Q: What are the target and the starting design?

A: The target is a Frankiaceae protein adenylyltransferase, possibly just one domain of it: MNDDPYCWPGTRCLRNFLDLRDAEKLDTAEHEIVAVRTVELTASVVPGAYDAAHLLRFHRLLFQDVYDWAGQIRVGNISKGNVPFCPAQHIGARMDQLFAGLAARGFLGSRERRPFVAAFASLYGELNAIHPFREGNGRTQRAFLRQLAAHAGWTVRWELLERRANDGACREYCRSGRTSTMIELLAPIIEPRATWPDQRREADQAPADGGSGEPAASPRSATHR

The starting design is a 63-residue minibinder: MVEKFKEKFEELKKEGKNDPEAIKEFIREFLQEFVKSKNREDRKEFYEMLRILYEFAKEYFGR

All structures and outcomes here are computed, and none is confirmed by experiment.

Q: How does the binder sit?

A: Its second and third helices lie against a target helix running through Ala29, Ile33, Val36 and Glu40. They also reach the target's Asp65 and a loop carrying Phe17 and Leu18.

Q: What happens with R51H/L53F/E55Q?

A: Predicted binding is weaker. None of these third-helix residues has a steady target contact beforehand, and the mutant has no reliable pose, so the contacts leave the loss unexplained.

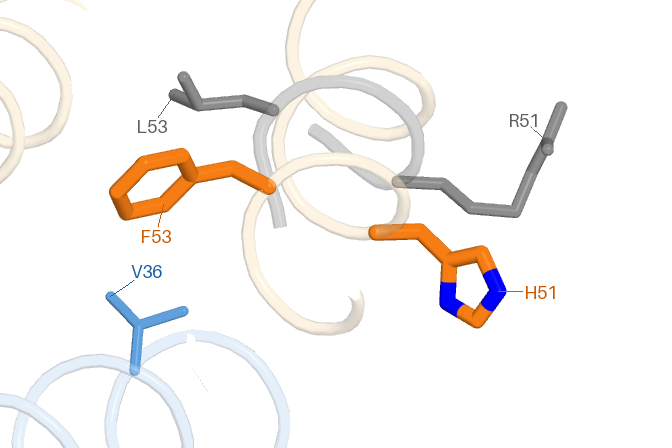
L53F and R51H near the target's Val36, with old side chains gray, new ones orange and target residues blue. In every panel, a dashed line is a polar contact in that particular model; the discussion ignores those that don't recur across predictions.

Q: And E45K?

A: Predicted binding is about the same. Neither side chain holds a target contact at this third-helix position, which probably explains why the charge reversal is tolerated. The start remains the working design.

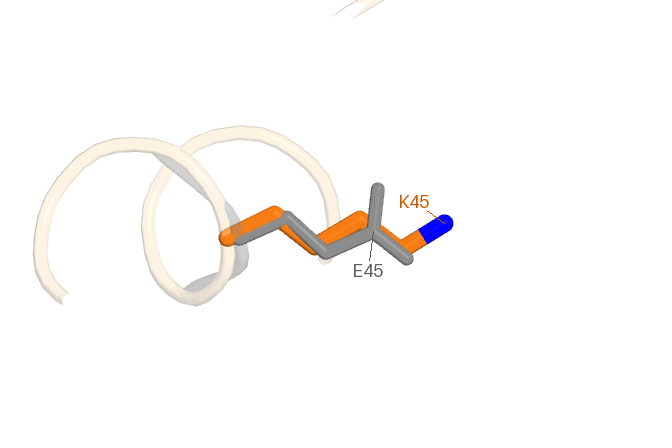
E45K, with no target residue close enough to draw.

Q: What does I27T do?

A: It makes predicted binding much weaker. Ile27, in the second helix, rests against the target's Glu40, while the mutant finds no dependable pose. Threonine is smaller and polar, so lost nonpolar surface is a likely cause.

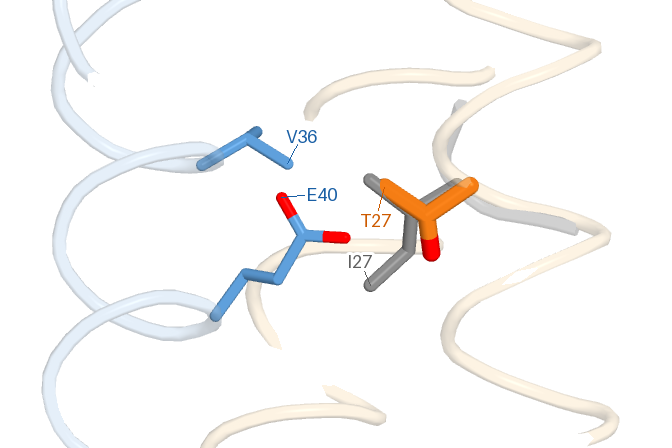
I27T beside the target's Val36 and Glu40.

Q: How does L31Y/R43I/Y54T fare?

A: Predicted binding is far weaker, with no trustworthy pose. In the working design, second-helix Leu31 lies against the target's Ile33, Arg37 and Asp65. From the third helix, Arg43 hydrogen-bonds to the target's Leu18 backbone, and Tyr54 covers its Ala35, Val36 and Val39. Isoleucine's side chain cannot make that bond and the other two change size considerably, but the blame cannot be divided.

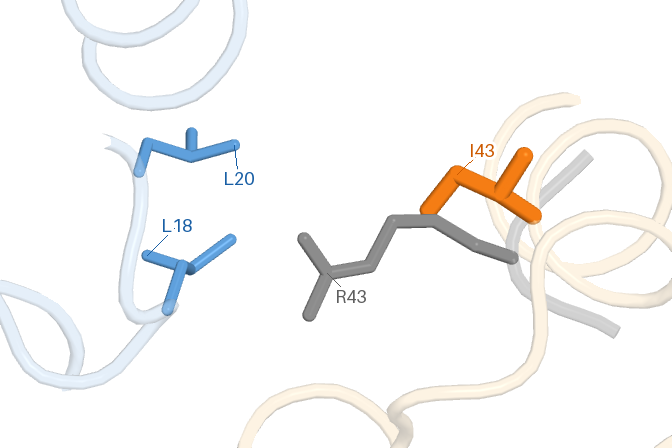
R43I near the target's Leu18 and Leu20, with the mutant laid onto the working design's pose.

Q: What about K8Q/K24I/R63V?

A: Much stronger binding is predicted, and this becomes the working design. Position 8, in the first helix, stays out of contact. In the second helix, Ile24 keeps the lysine's packing on the target's Glu40 but gives up its hydrogen bond to Ser44. At the binder's tail, Val63 settles on the target's Ala35, Thr38 and Val39, where arginine had no steady contact.

Other contacts adjust: the binder's Ile27 trades Glu40 for Val39, its Lys38 gains Leu18 and its Leu53 gains Val36, while its Tyr47 loses packing on Ala29. Added nonpolar contact plausibly helps, though no single replacement can be credited.

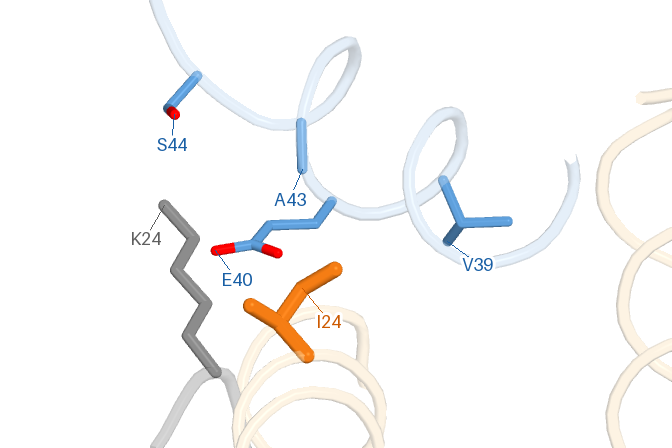
K24I with the target's Val39, Glu40, Ala43 and Ser44.

Q: What comes of Y54M/F61H/V63L?

A: Predicted binding is much weaker, and the pose becomes uncertain. The binder's Tyr54 had hydrogen-bonded to the target's His31 and lain against Glu32 and Ala35, while third-helix Phe61 and tail Val63 shared the target's Val39. Methionine lacks the ring and hydroxyl, histidine is more polar, and leucine is bulkier. Any of these could spoil the fit.

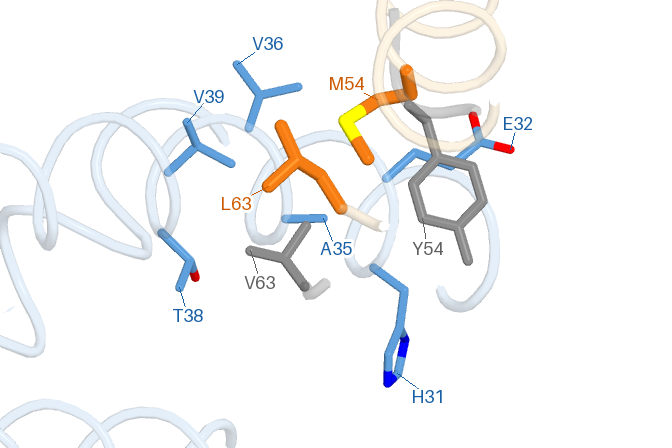
Y54M and V63L along the target's His31, Glu32, Ala35, Val36, Thr38 and Val39.

Q: And L31I/L50F/F61A?

A: The prediction is far weaker binding. The binder's Ile31 keeps the target's Ile33 and Asp65 but loses Arg37. Third-helix Phe50 touches the target's Glu32 and Ile33, as leucine did, and Ala61 only grazes Val39. The pose shifts, and the binder's Ile27, Lys38 and Leu53 lose their recently gained contacts. Crowding at 50 or a gap at 61 could contribute, but the effects are inseparable here.

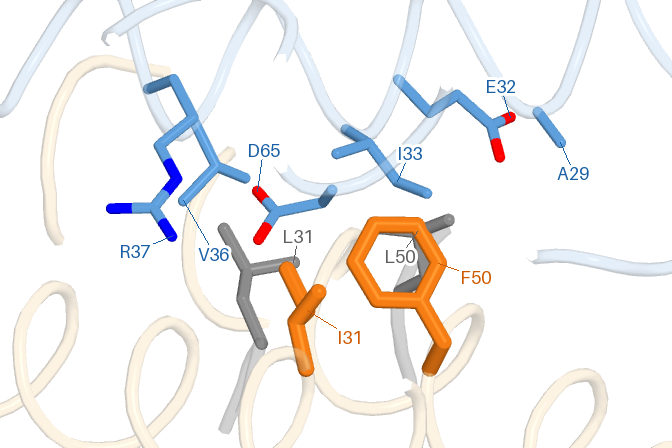
L50F and L31I around the target's Ala29, Glu32, Ile33, Val36, Arg37 and Asp65.

Q: What does P20I do?

A: Predicted binding is much stronger, and the replacement joins the working design. Proline, early in the second helix, has no steady target contact, whereas isoleucine reaches the target's Ala43. The branched side chain probably extends the nonpolar interface by covering that small methyl group.

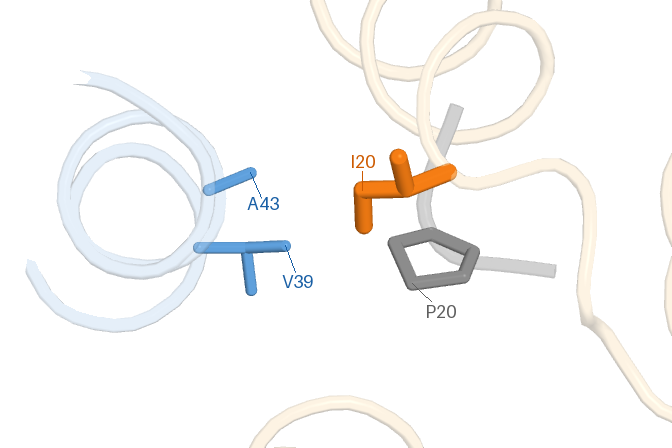
P20I beside the target's Val39 and Ala43.

Q: How about L50Y?

A: Far weaker binding is predicted. The binder's Leu50 sits on the target's Glu32 and Ile33. Tyrosine instead touches Ile33, Val36 and Asp65, hydrogen-bonding to the last. The pose shifts, pulling the binder's Ile20 off Ala43, Ile24 off Glu40 and Ile27 off Val36. Both mutants with a ring at 50 move the binder, suggesting that the site is too tight for one, even with a new hydrogen bond.

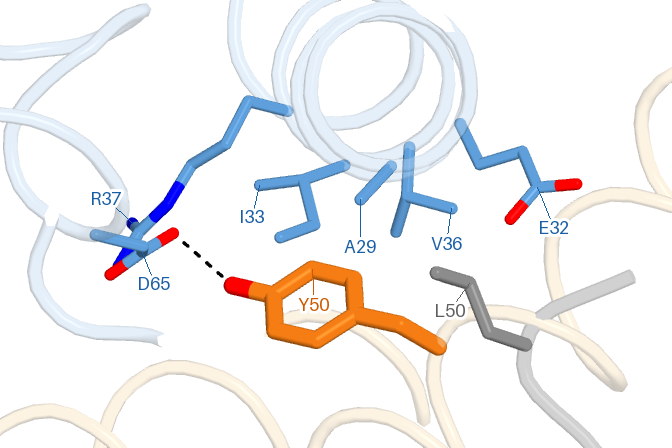
L50Y among the target's Ala29, Glu32, Ile33, Val36, Arg37 and Asp65.

Q: And R51H alone?

A: Predicted binding is essentially unchanged. The binder's Arg51 now forms a salt bridge with the target's Glu32. Histidine keeps the packing and offers a hydrogen bond instead, apparently an adequate exchange. The working design retains arginine.

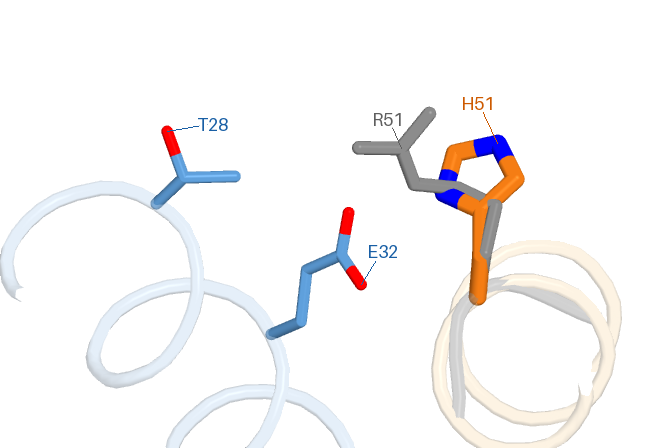
R51H near the target's Thr28 and Glu32.

Q: What does I27T do in the present working design?

A: Predicted binding is again much weaker. The binder's Ile27 spans the target's Val36 and Val39, while threonine reaches only Val36. The binder's Ile20, Lys38 and Arg51 also lose packing contacts. A hydroxyl probably suits this pair of valines poorly.

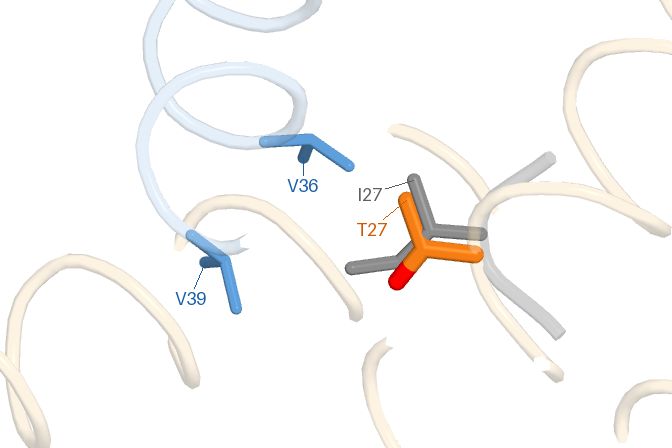
I27T against the target's Val36 and Val39.

Q: And I27T/Y47L/R51H?

A: This mutant's predicted binding is far weaker too. The binder's Thr27 again misses Val39, and His51 hydrogen-bonds to Glu32. Third-helix Tyr47 brushes the target's Leu18, Leu20 and Ala29, but leucine brushes only Ala29. I27T could account for the loss, given its effect alone, which leaves the share of Y47L unclear.

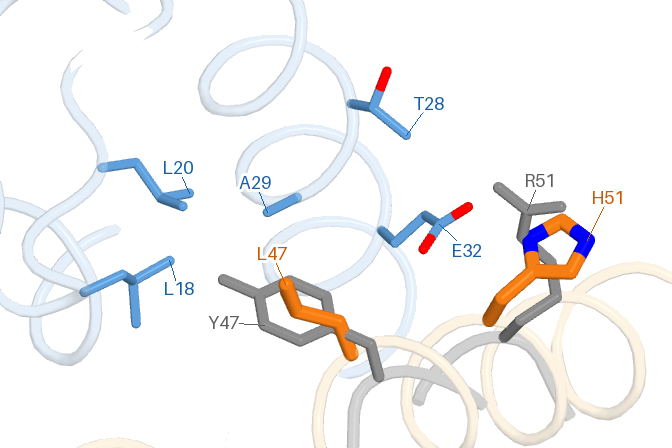
R51H and Y47L with the target's Leu18, Leu20, Thr28, Ala29 and Glu32.

Q: What happens with I24T/L31F/L53K?

A: Predicted binding becomes much weaker, and no reliable pose emerges. The binder's Ile24 had rested on the target's Glu40, Leu31 on Ile33, Arg37 and Asp65, and Leu53 on Val36. Polarity at 24, bulk at 31 and charge beside a valine are all possible causes.

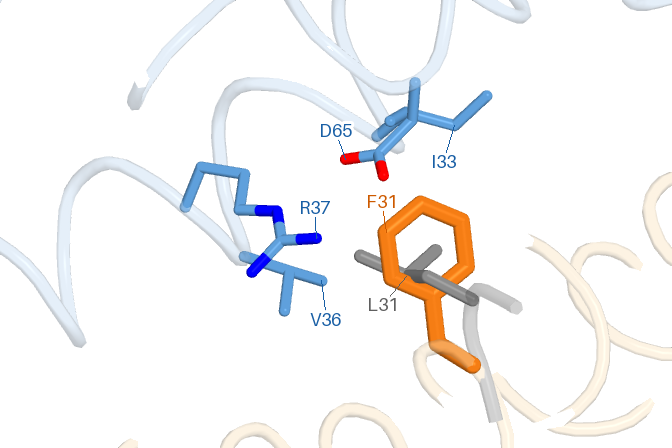
L31F with the target's Ile33, Val36, Arg37 and Asp65.

Q: What about K44E?

A: Predicted binding stays about level. This third-helix position has no steady target contact with either charge, so the interface probably feels little difference. The working design keeps lysine.

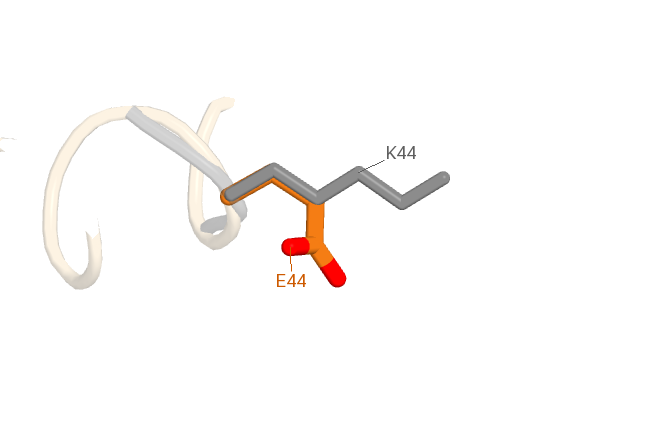
K44E, with no target residue near enough to show.

Q: And Y47L alone?

A: Predicted binding is much weaker. The binder's Tyr47 only skims the target's Leu18, Leu20 and Ala29, and leucine holds no steady contact. Elsewhere, the binder's Ala57 loses the target's Val36. Such light contacts hardly explain so large a loss, though the ring may help seat the binder.

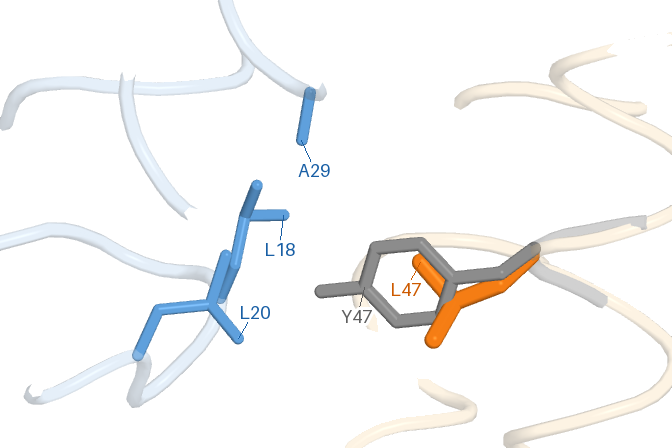
Y47L near the target's Leu18, Leu20 and Ala29.

Q: What does V35A do?

A: Weaker binding is predicted. Second-helix Val35 touches the target's Phe17 and Asp65, and alanine holds neither, presumably being too short. The binder's Lys38 trades packing on the target's Leu18 for a salt bridge with Asp19, which apparently does not compensate.

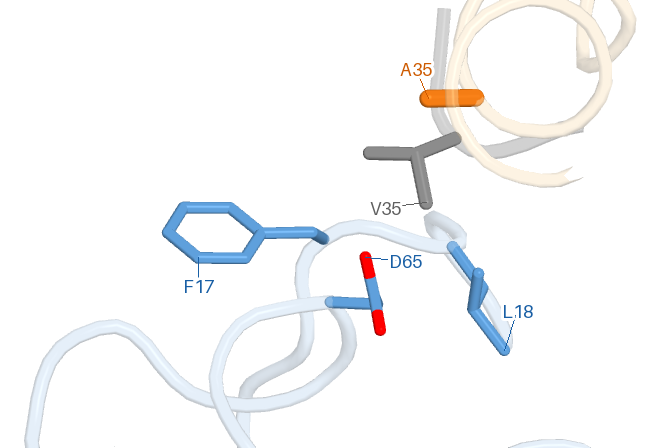
V35A with the target's Phe17, Leu18 and Asp65.

Q: Which design is best overall?

A: The start plus K8Q/P20I/K24I/R63V, with a confidently modelled interface and much stronger predicted binding: MVEKFKEQFEELKKEGKNDIEAIIEFIREFLQEFVKSKNREDRKEFYEMLRILYEFAKEYFGV

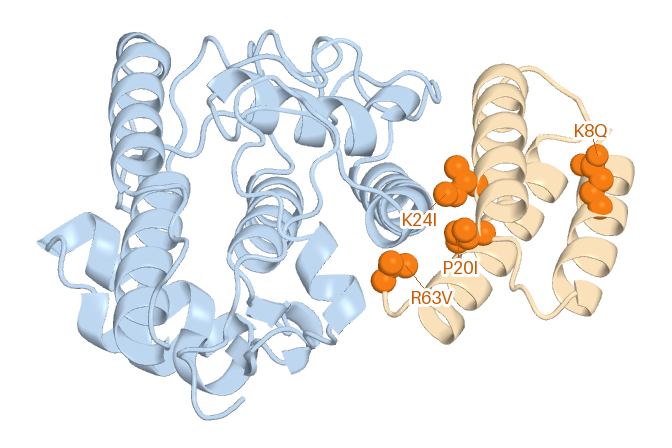
The final complex, with the target pale blue, the binder pale orange and side chains that differ from the start as orange spheres.

Q: What does this target want from a binder?

A: The predictions favor nonpolar side chains fitted along the target helix: Ile20 on the target's Ala43, Ile27 across Val36 and Val39, and Leu50 on Glu32 and Ile33. They also favor the binder's Val35 and Tyr47 near the target's loop. Single replacements support all five.

The binder's Ile24, Leu31, Leu53, Tyr54, Phe61 and Val63 appear to complete that surface, though they change only in groups. Arginine or histidine at 51 suits the target's Glu32, and positions 44 and 45 tolerate charge reversal.

The predictions disfavor threonine at 27, a ring at 50, and smaller side chains at 35 or 47. A new hydrogen bond or salt bridge seems a poor trade for established packing.